The target was the KH-like domain of Der, a GTPase from Chromobacterium violaceum.

Target sequence: SKLATPKLTRVLQVALERQQPPRSGLIRPKMRYAHQGGQNPPVIVVHGNALDSIPASYTRYLEHTFRKVFKLQGTPLRVQYKSSE

The site had two main parts. A helix presented T5, P6, T9, R10 and Q13, and the neighbouring strands presented K30, R32, Y33 and H35. The binder, a 93-residue minibinder, met this surface with its second and third helices.

Starting binder sequence: SFMQIYLDFFKALKEKLKEEPSEDEEDELSRIFNKYALKMQDEAENDPSLSEEEANEIALYMLSKMDKLVTKFFKIARKRLKKYKAKEKKKNQ

This is the structural model for those sequences.
């Protein structure tokens, strides 16, 4: 079944509170909400601003968090970004 | 209701921009987004008239609308700060 947008976004907000994405010099990323963008494997799309330079380590942190919350350990879940500006 | 949450969000953003511009303004707008996004998620999850699929679709739609609106407010905040800093620089000359 699909991963629900309200729960995905709530999990994202909690993940951000625990660990903010690092700043990349002049770049201040803002992650706002998340939704499922694909299945088999699950793809979670994170929307916001200035998301072009998110380090892979932070992306792995988000992927791990989503796998844990949704009990998808062992699944090749991926996080992708869509930047509004 | 979903629309009432959106309108309250819009009002909160407008109220923030009545304050003096500051370096913190974008972070404050982000906090407002997060507060009302939680309300949207709760509204969608707790509405007994909505199926899971309907709640998911409405939540996504409303969060997308909120993101578009706050992005416009980020742009306004940046311009306001630039003008404010220019005025402060002239006052100090």

Nothing was measured experimentally; all structures and binding effects were computational predictions. Each trial made one or two substitutions in the parent, the best design up to that point, and was compared with it.

## Trial 1: N56V and L63F

Much weaker binding was computed for N56V with L63F. In the parent, N56 touched target A4 and hydrogen-bonded to T5, while binder L63 lay against target T9 and Y33. The variant could not be placed reliably on the target. Lost hydrogen bonding or crowding by the phenyl ring could have been responsible, and neither substitution was kept.

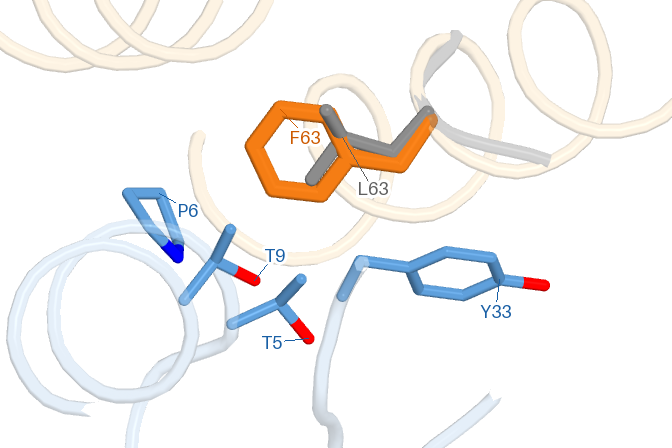
L63F laid onto the parent's pose near target T5, P6, T9 and Y33, with the old side chain gray, the new one orange and target residues blue. The close-ups each come from a single predicted structure, whose polar contacts are dashed; some don't hold up in repeat predictions, and the text doesn't count them.

## Trial 2: L38A and D67E

The L38A/D67E variant's predicted grip was looser than before. Binder L38 had only grazed target R10 and Q13, and alanine made no steady contact. Glutamate at 67 kept the aspartate's salt bridge to target R32 and hydrogen bond to S84, and also reached G48. The extra reach brought no net benefit, though the cost could not be assigned to either substitution. The parent stayed.

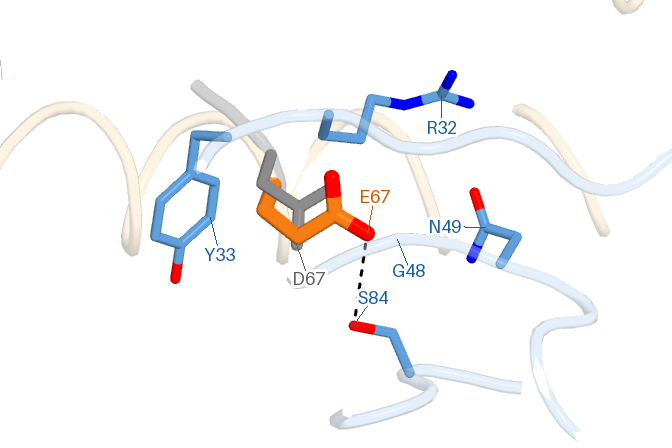
D67E among target R32, Y33, G48, N49 and S84.

## Trial 3: F33W and K75N

For the F33W/K75N variant, the modelled interface bound far worse, and the pair was dropped. Binder F33 had rested on target R32, and binder K75 had made a glancing contact with target E85. No dependable arrangement of the complex emerged. The larger indole may have fitted poorly beside the arginine, but its effect was not separated from the loss of the lysine.

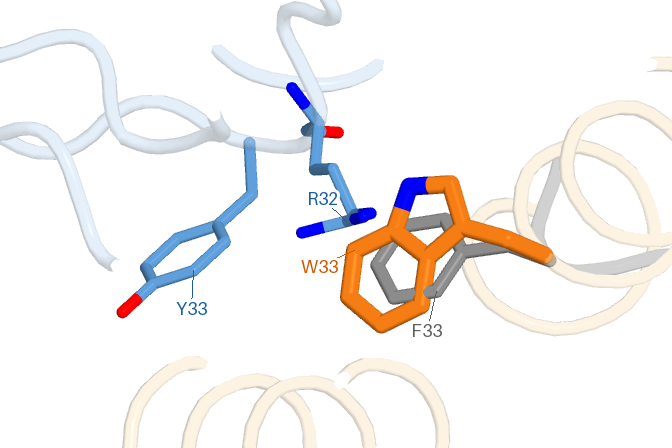
F33W laid onto the parent's pose beside target R32 and Y33.

## Trial 4: F33Y and A59F

The F33Y/A59F variant was expected to bind far more weakly than the parent. It added a hydroxyl to the ring that met target R32, and put a bulky ring where a methyl group had met target P6. Its position on the target was uncertain, so crowding at either place remained only a possible explanation. Both substitutions were discarded.

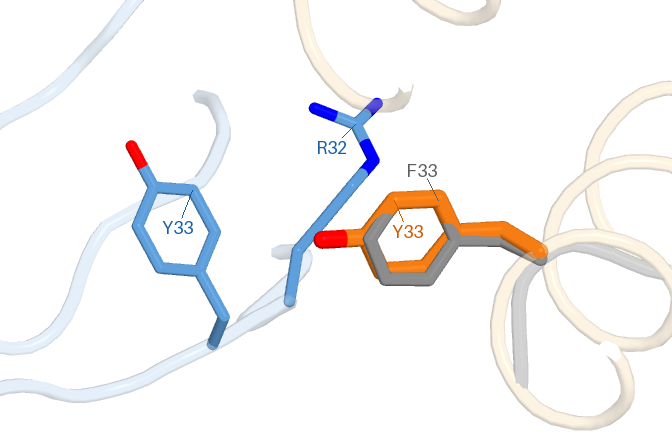
Binder F33Y laid onto the parent's pose beside target R32 and Y33.

## Trial 5: D67E and T71I

The binder was modified through D67E and T71I, and its predicted affinity fell sharply. Both original residues had engaged target R32, D67 by a salt bridge and T71 by a hydrogen bond. Lengthening one partner and removing the other's hydroxyl may have disrupted this polar cluster, although the variant yielded no trustworthy pose to examine. The starting design remained the parent.

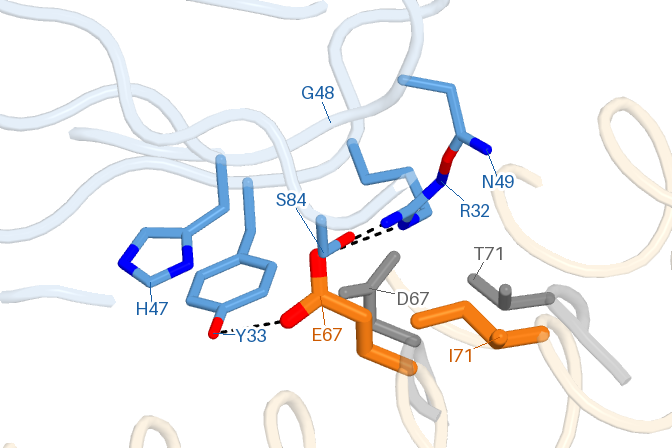
D67E and T71I near target R32, Y33, H47, G48, N49 and S84.

## Trial 6: Q41V

With Q41V in place, the binder outperformed the parent in predicted binding. Glutamine had lain against P6 and T9 of the target helix; valine kept both contacts and added R10. Elsewhere, binder S30 met target K30 and binder F74 met target N49. A compact nonpolar side chain plausibly suited the proline ring and the hydrocarbon parts of its neighbours better than an amide, which is costly to take out of water. This variant became the parent.

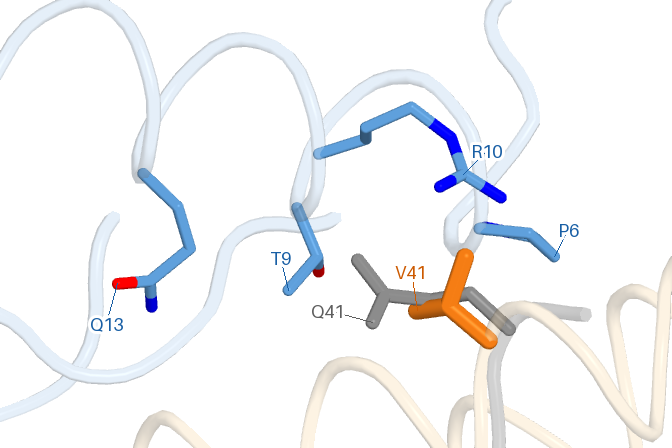
Q41V beside target P6, T9, R10 and Q13.

## Trial 7: L63W and D67L

For L63W with D67L, the computation gave much weaker binding. Tryptophan extended beyond target T9 and Y33 to T5 and P6, while binder A59 lost its contact with that proline and binder N56 lost a hydrogen bond to target T5. Leucine at 67 stayed against target R32 and S84 without the former polar bonds. The indole may have displaced its neighbours, but the two effects were not separable here. Neither substitution was kept.

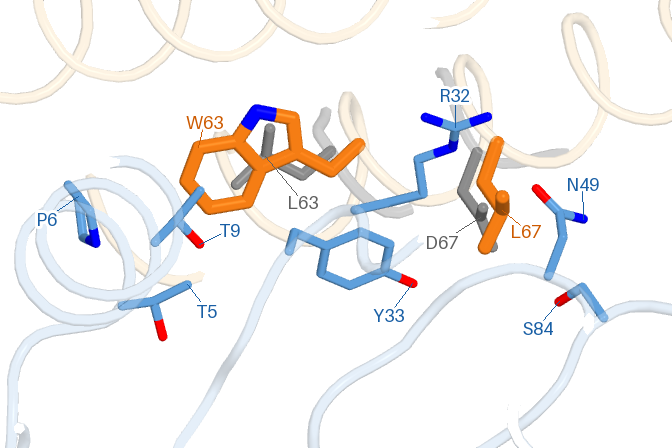
D67L and L63W with target T5, P6, T9, R32, Y33 and S84.

## Trial 8: E45L and L63M

The E45L/L63M variant's modelled hold on the target was looser than the parent's. Leucine at 45 still touched target P6 but gave up the salt bridge to R10. Methionine at 63 met target T9 and Y33, as leucine had. The lost charge pair was the obvious difference, yet the more flexible methionine could also have carried a cost. The parent was retained.

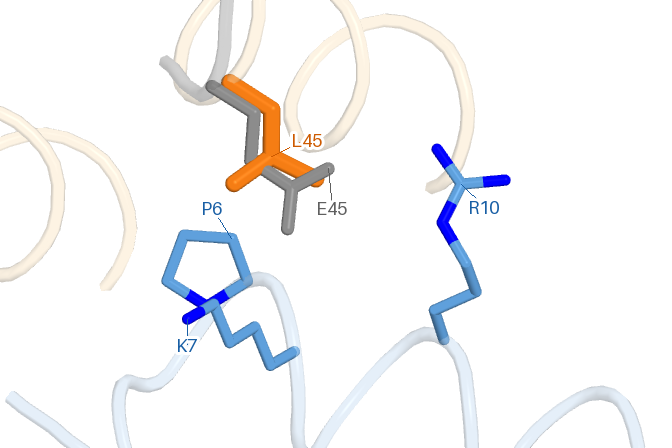
E45L beside target P6, K7 and R10.

## Trial 9: S64P

For the S64P variant, the interface was predicted to bind about as before. Serine had only brushed target Y33; proline sat more fully against it, and binder A59 gained a contact with target T5. Proline tends to strain a helix, which may have offset the closer fit. It was not carried forward.

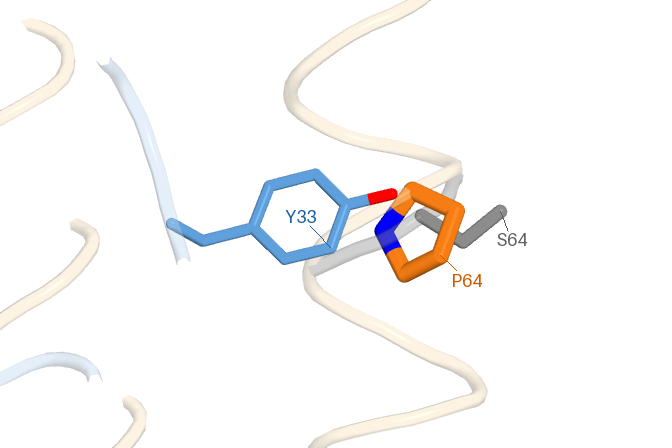
S64P beside target Y33.

## Trial 10: L63I

Compared with the parent, the L63I variant was expected to bind far more weakly. Isoleucine kept the contact with target Y33 but no longer reached T9, and binder D67 lost its hydrogen bond to target S84. Since the two side chains are isomers, the result pointed to shape: leucine, branching farther from the backbone, apparently bridged the target's helix and strand better. L63 stayed.

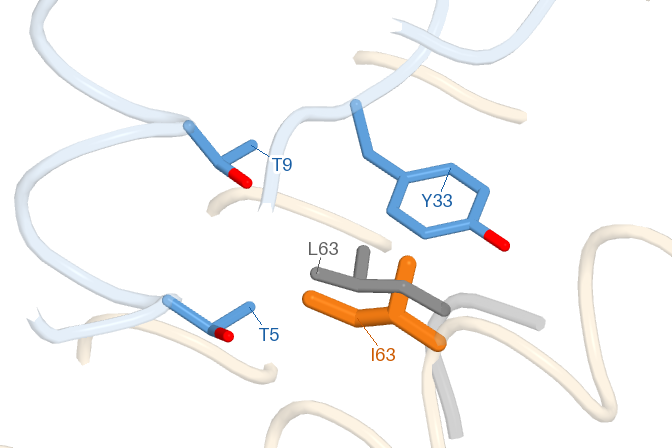
L63I among target T5, T9 and Y33.

## Trial 11: F33L

When the binder was modified through F33L, its computed affinity dropped steeply. Leucine still touched target R32, so the contacts alone did not explain the loss. A flat aromatic face can form a cation–π interaction with arginine, which leucine cannot, and this may have been the difference. Phenylalanine was retained.

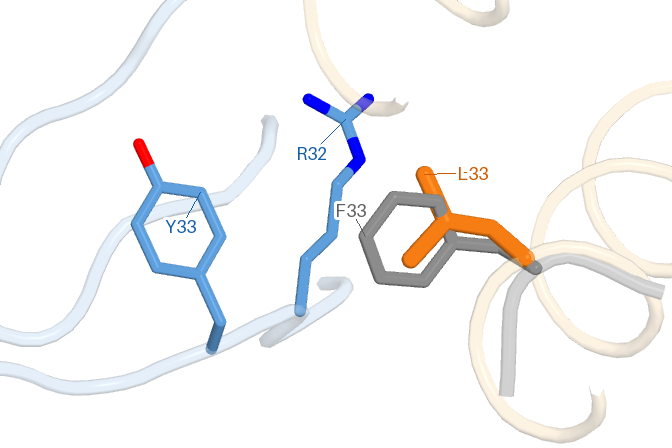
F33L beside target R32 and Y33.

## Trial 12: D67V

Carrying D67V, the binder roughly matched the parent in predicted binding. Valine lay against target R32 and Y33, without the salt bridge to R32 or the hydrogen bond to S84. Some neighbouring contacts also lapsed, but binder S30 and T71 gained hydrogen bonds to target R32 and N49, respectively, and binder K75 paired with target E85. These may have compensated. The aspartate thus appeared dispensable, casting suspicion on the tryptophan in trial 7. The parent was unchanged.

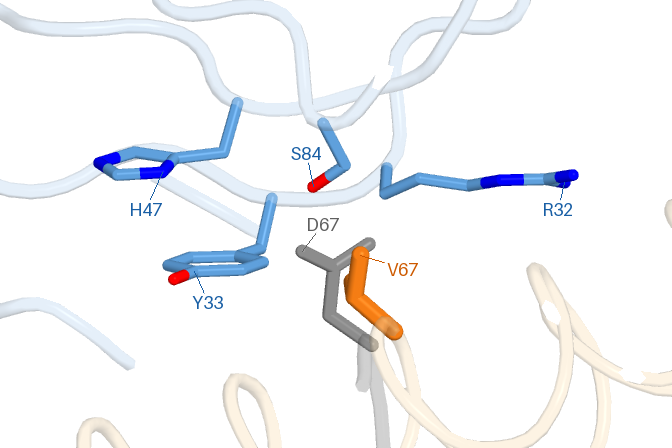
D67V among target R32, Y33, H47 and S84.

## Trial 13: N56T and R78N

Essentially unaltered binding was computed for N56T with R78N. Threonine preserved the hydrogen bond to the backbone of target T5, though not the other bond to that residue, and binder E52 took up contact with target A4. Asparagine at 78 lost the arginine's salt bridge to target E85. The backbone bond may have been enough to secure this end of the interface. Neither substitution was adopted.

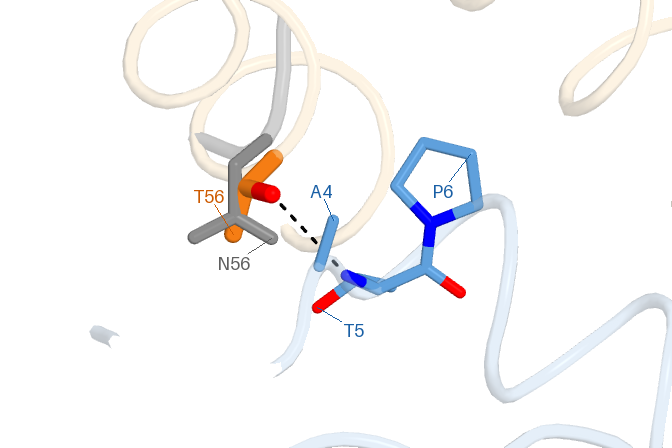
N56T beside target A4, T5 and P6.

## Trial 14: E45V

The E45V variant's predicted grip was not appreciably tighter or looser than before. Valine maintained the contact with target P6 and lost the salt bridge to R10. That ion pair evidently contributed little net stability, which made L63M the likelier cause of the decline in trial 8, although leucine at 45 was never tested alone. The parent kept E45.

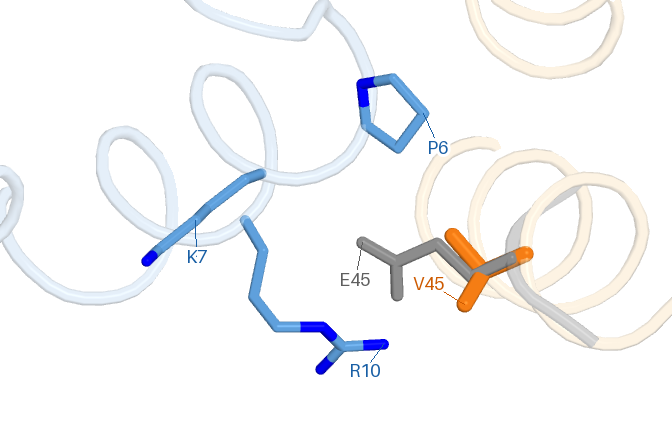
E45V beside target P6, K7 and R10.

## Trial 15: S30W

For the S30W variant, the computed interface bound far worse. Serine had touched only target K30, whereas tryptophan also met R28 and R32 and hydrogen-bonded to the backbone of M31. Binder D67 lost its bond to target S84, but that loss had been tolerated in trial 12. The contacts gave no clear explanation; the rigid indole may have been awkward to accommodate. It was rejected.

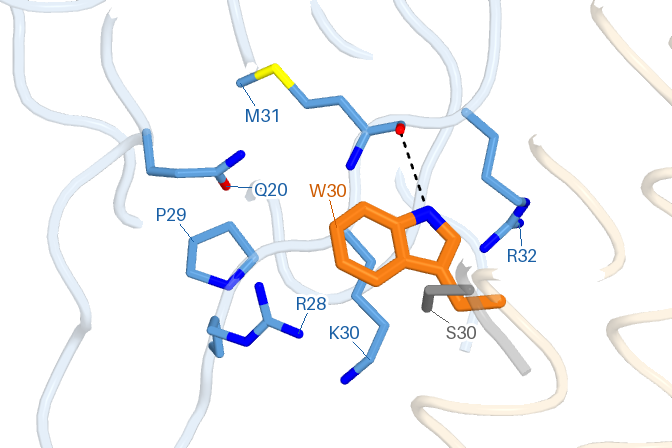
S30W near target R28, P29, K30, M31 and R32.

## Trial 16: V41D

The V41D variant was expected to bind much more weakly than the parent. Aspartate touched only target P6, losing T9 and R10, and binder L60 and L63 lost their contacts with target T5 and T9, respectively. No salt bridge formed with the nearby arginine. As in trial 6, this position seemed to favor a nonpolar group, probably because a carboxylate there shed water without gaining a partner. Valine stayed.

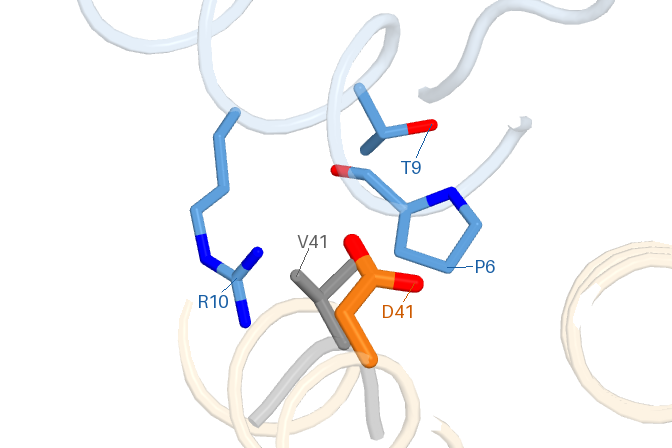
V41D beside target P6, T9 and R10.

## Trial 17: S30Q and A59V

The binder was altered through S30Q and A59V, and its predicted affinity rose. Glutamine kept the contact with target K30 and added hydrogen bonds to R32 and the backbone of M31. Valine at 59 offered target P6 a larger nonpolar surface than alanine had. Binder N34, E53 and T71 gained polar links to target Q13, K2 and N49, respectively, while binder V41 lost touch with target T9 and binder F74 with target N49. Glutamine's flexible reach, valine's added bulk or both could have helped. The pair was carried forward in the new parent.

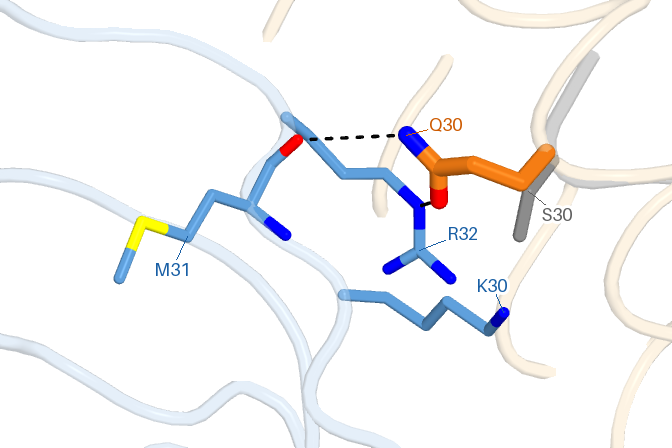
S30Q beside target K30, M31 and R32.

## Trial 18: F33D and V70M

With F33D and V70M in place, the binder was predicted to underperform the parent by a wide margin. Both new residues still touched target R32, but the aspartate formed no salt bridge with it. Binder Q30 lost its hydrogen bonds to target M31 and R32, and binder N34 its bond to target Q13. Removal of the aromatic ring was the likely cause, given trial 11, although V70M may have contributed. The parent stood.

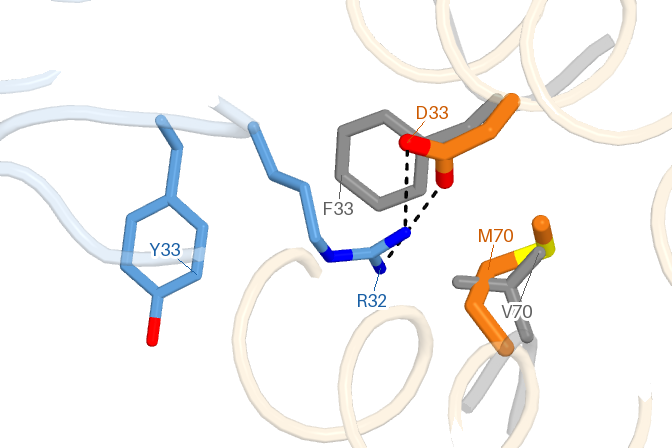
F33D and V70M beside target R32 and Y33.

## The final design and the target's preferences

The best design was that of trial 17, carrying S30Q, Q41V and A59V. It was predicted to bind far better than the starting design, with a confidently modelled interface.

Final binder sequence: SFMQIYLDFFKALKEKLKEEPSEDEEDELQRIFNKYALKMVDEAENDPSLSEEEANEIVLYMLSKMDKLVTKFFKIARKRLKKYKAKEKKKNQ

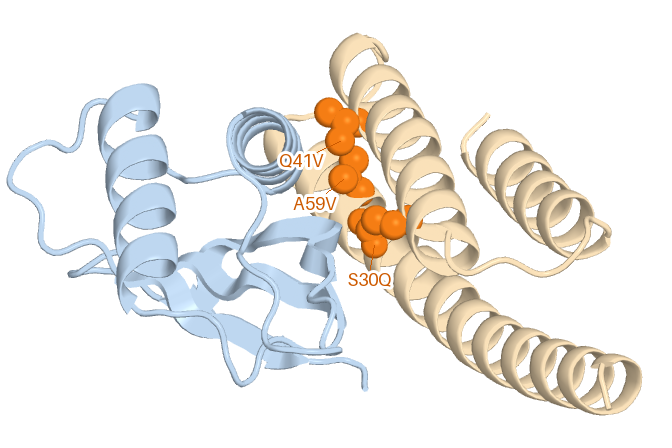
The whole final complex, with the target pale blue, the binder pale orange and side chains that differ from the start as orange spheres.

Against the target helix, the predictions favored compact nonpolar side chains around P6. Valine at binder position 41 surpassed both glutamine and aspartate, and valine at 59 belonged to an improving pair. At binder position 63 they favored leucine, spanning target T9 and Y33. Every variant that replaced it fared worse, though only isoleucine was tested alone.

Against the target strands, the predictions favored phenylalanine at binder position 33, beside target R32. They also supported glutamine at binder position 30, hydrogen-bonding to that arginine and the adjacent backbone, although its benefit was not separated from that of A59V. The salt bridges made by binder E45 and D67 mattered less, since either residue could become valine with little predicted change.

The changes to avoid were a carboxylate at binder position 41, loss of the ring at 33, a different shape at 63, and larger aromatic side chains at the interface, most clearly tryptophan at 30. In the predictions, this target favored side chains of fitting shape and polarity over those that merely touched more of it.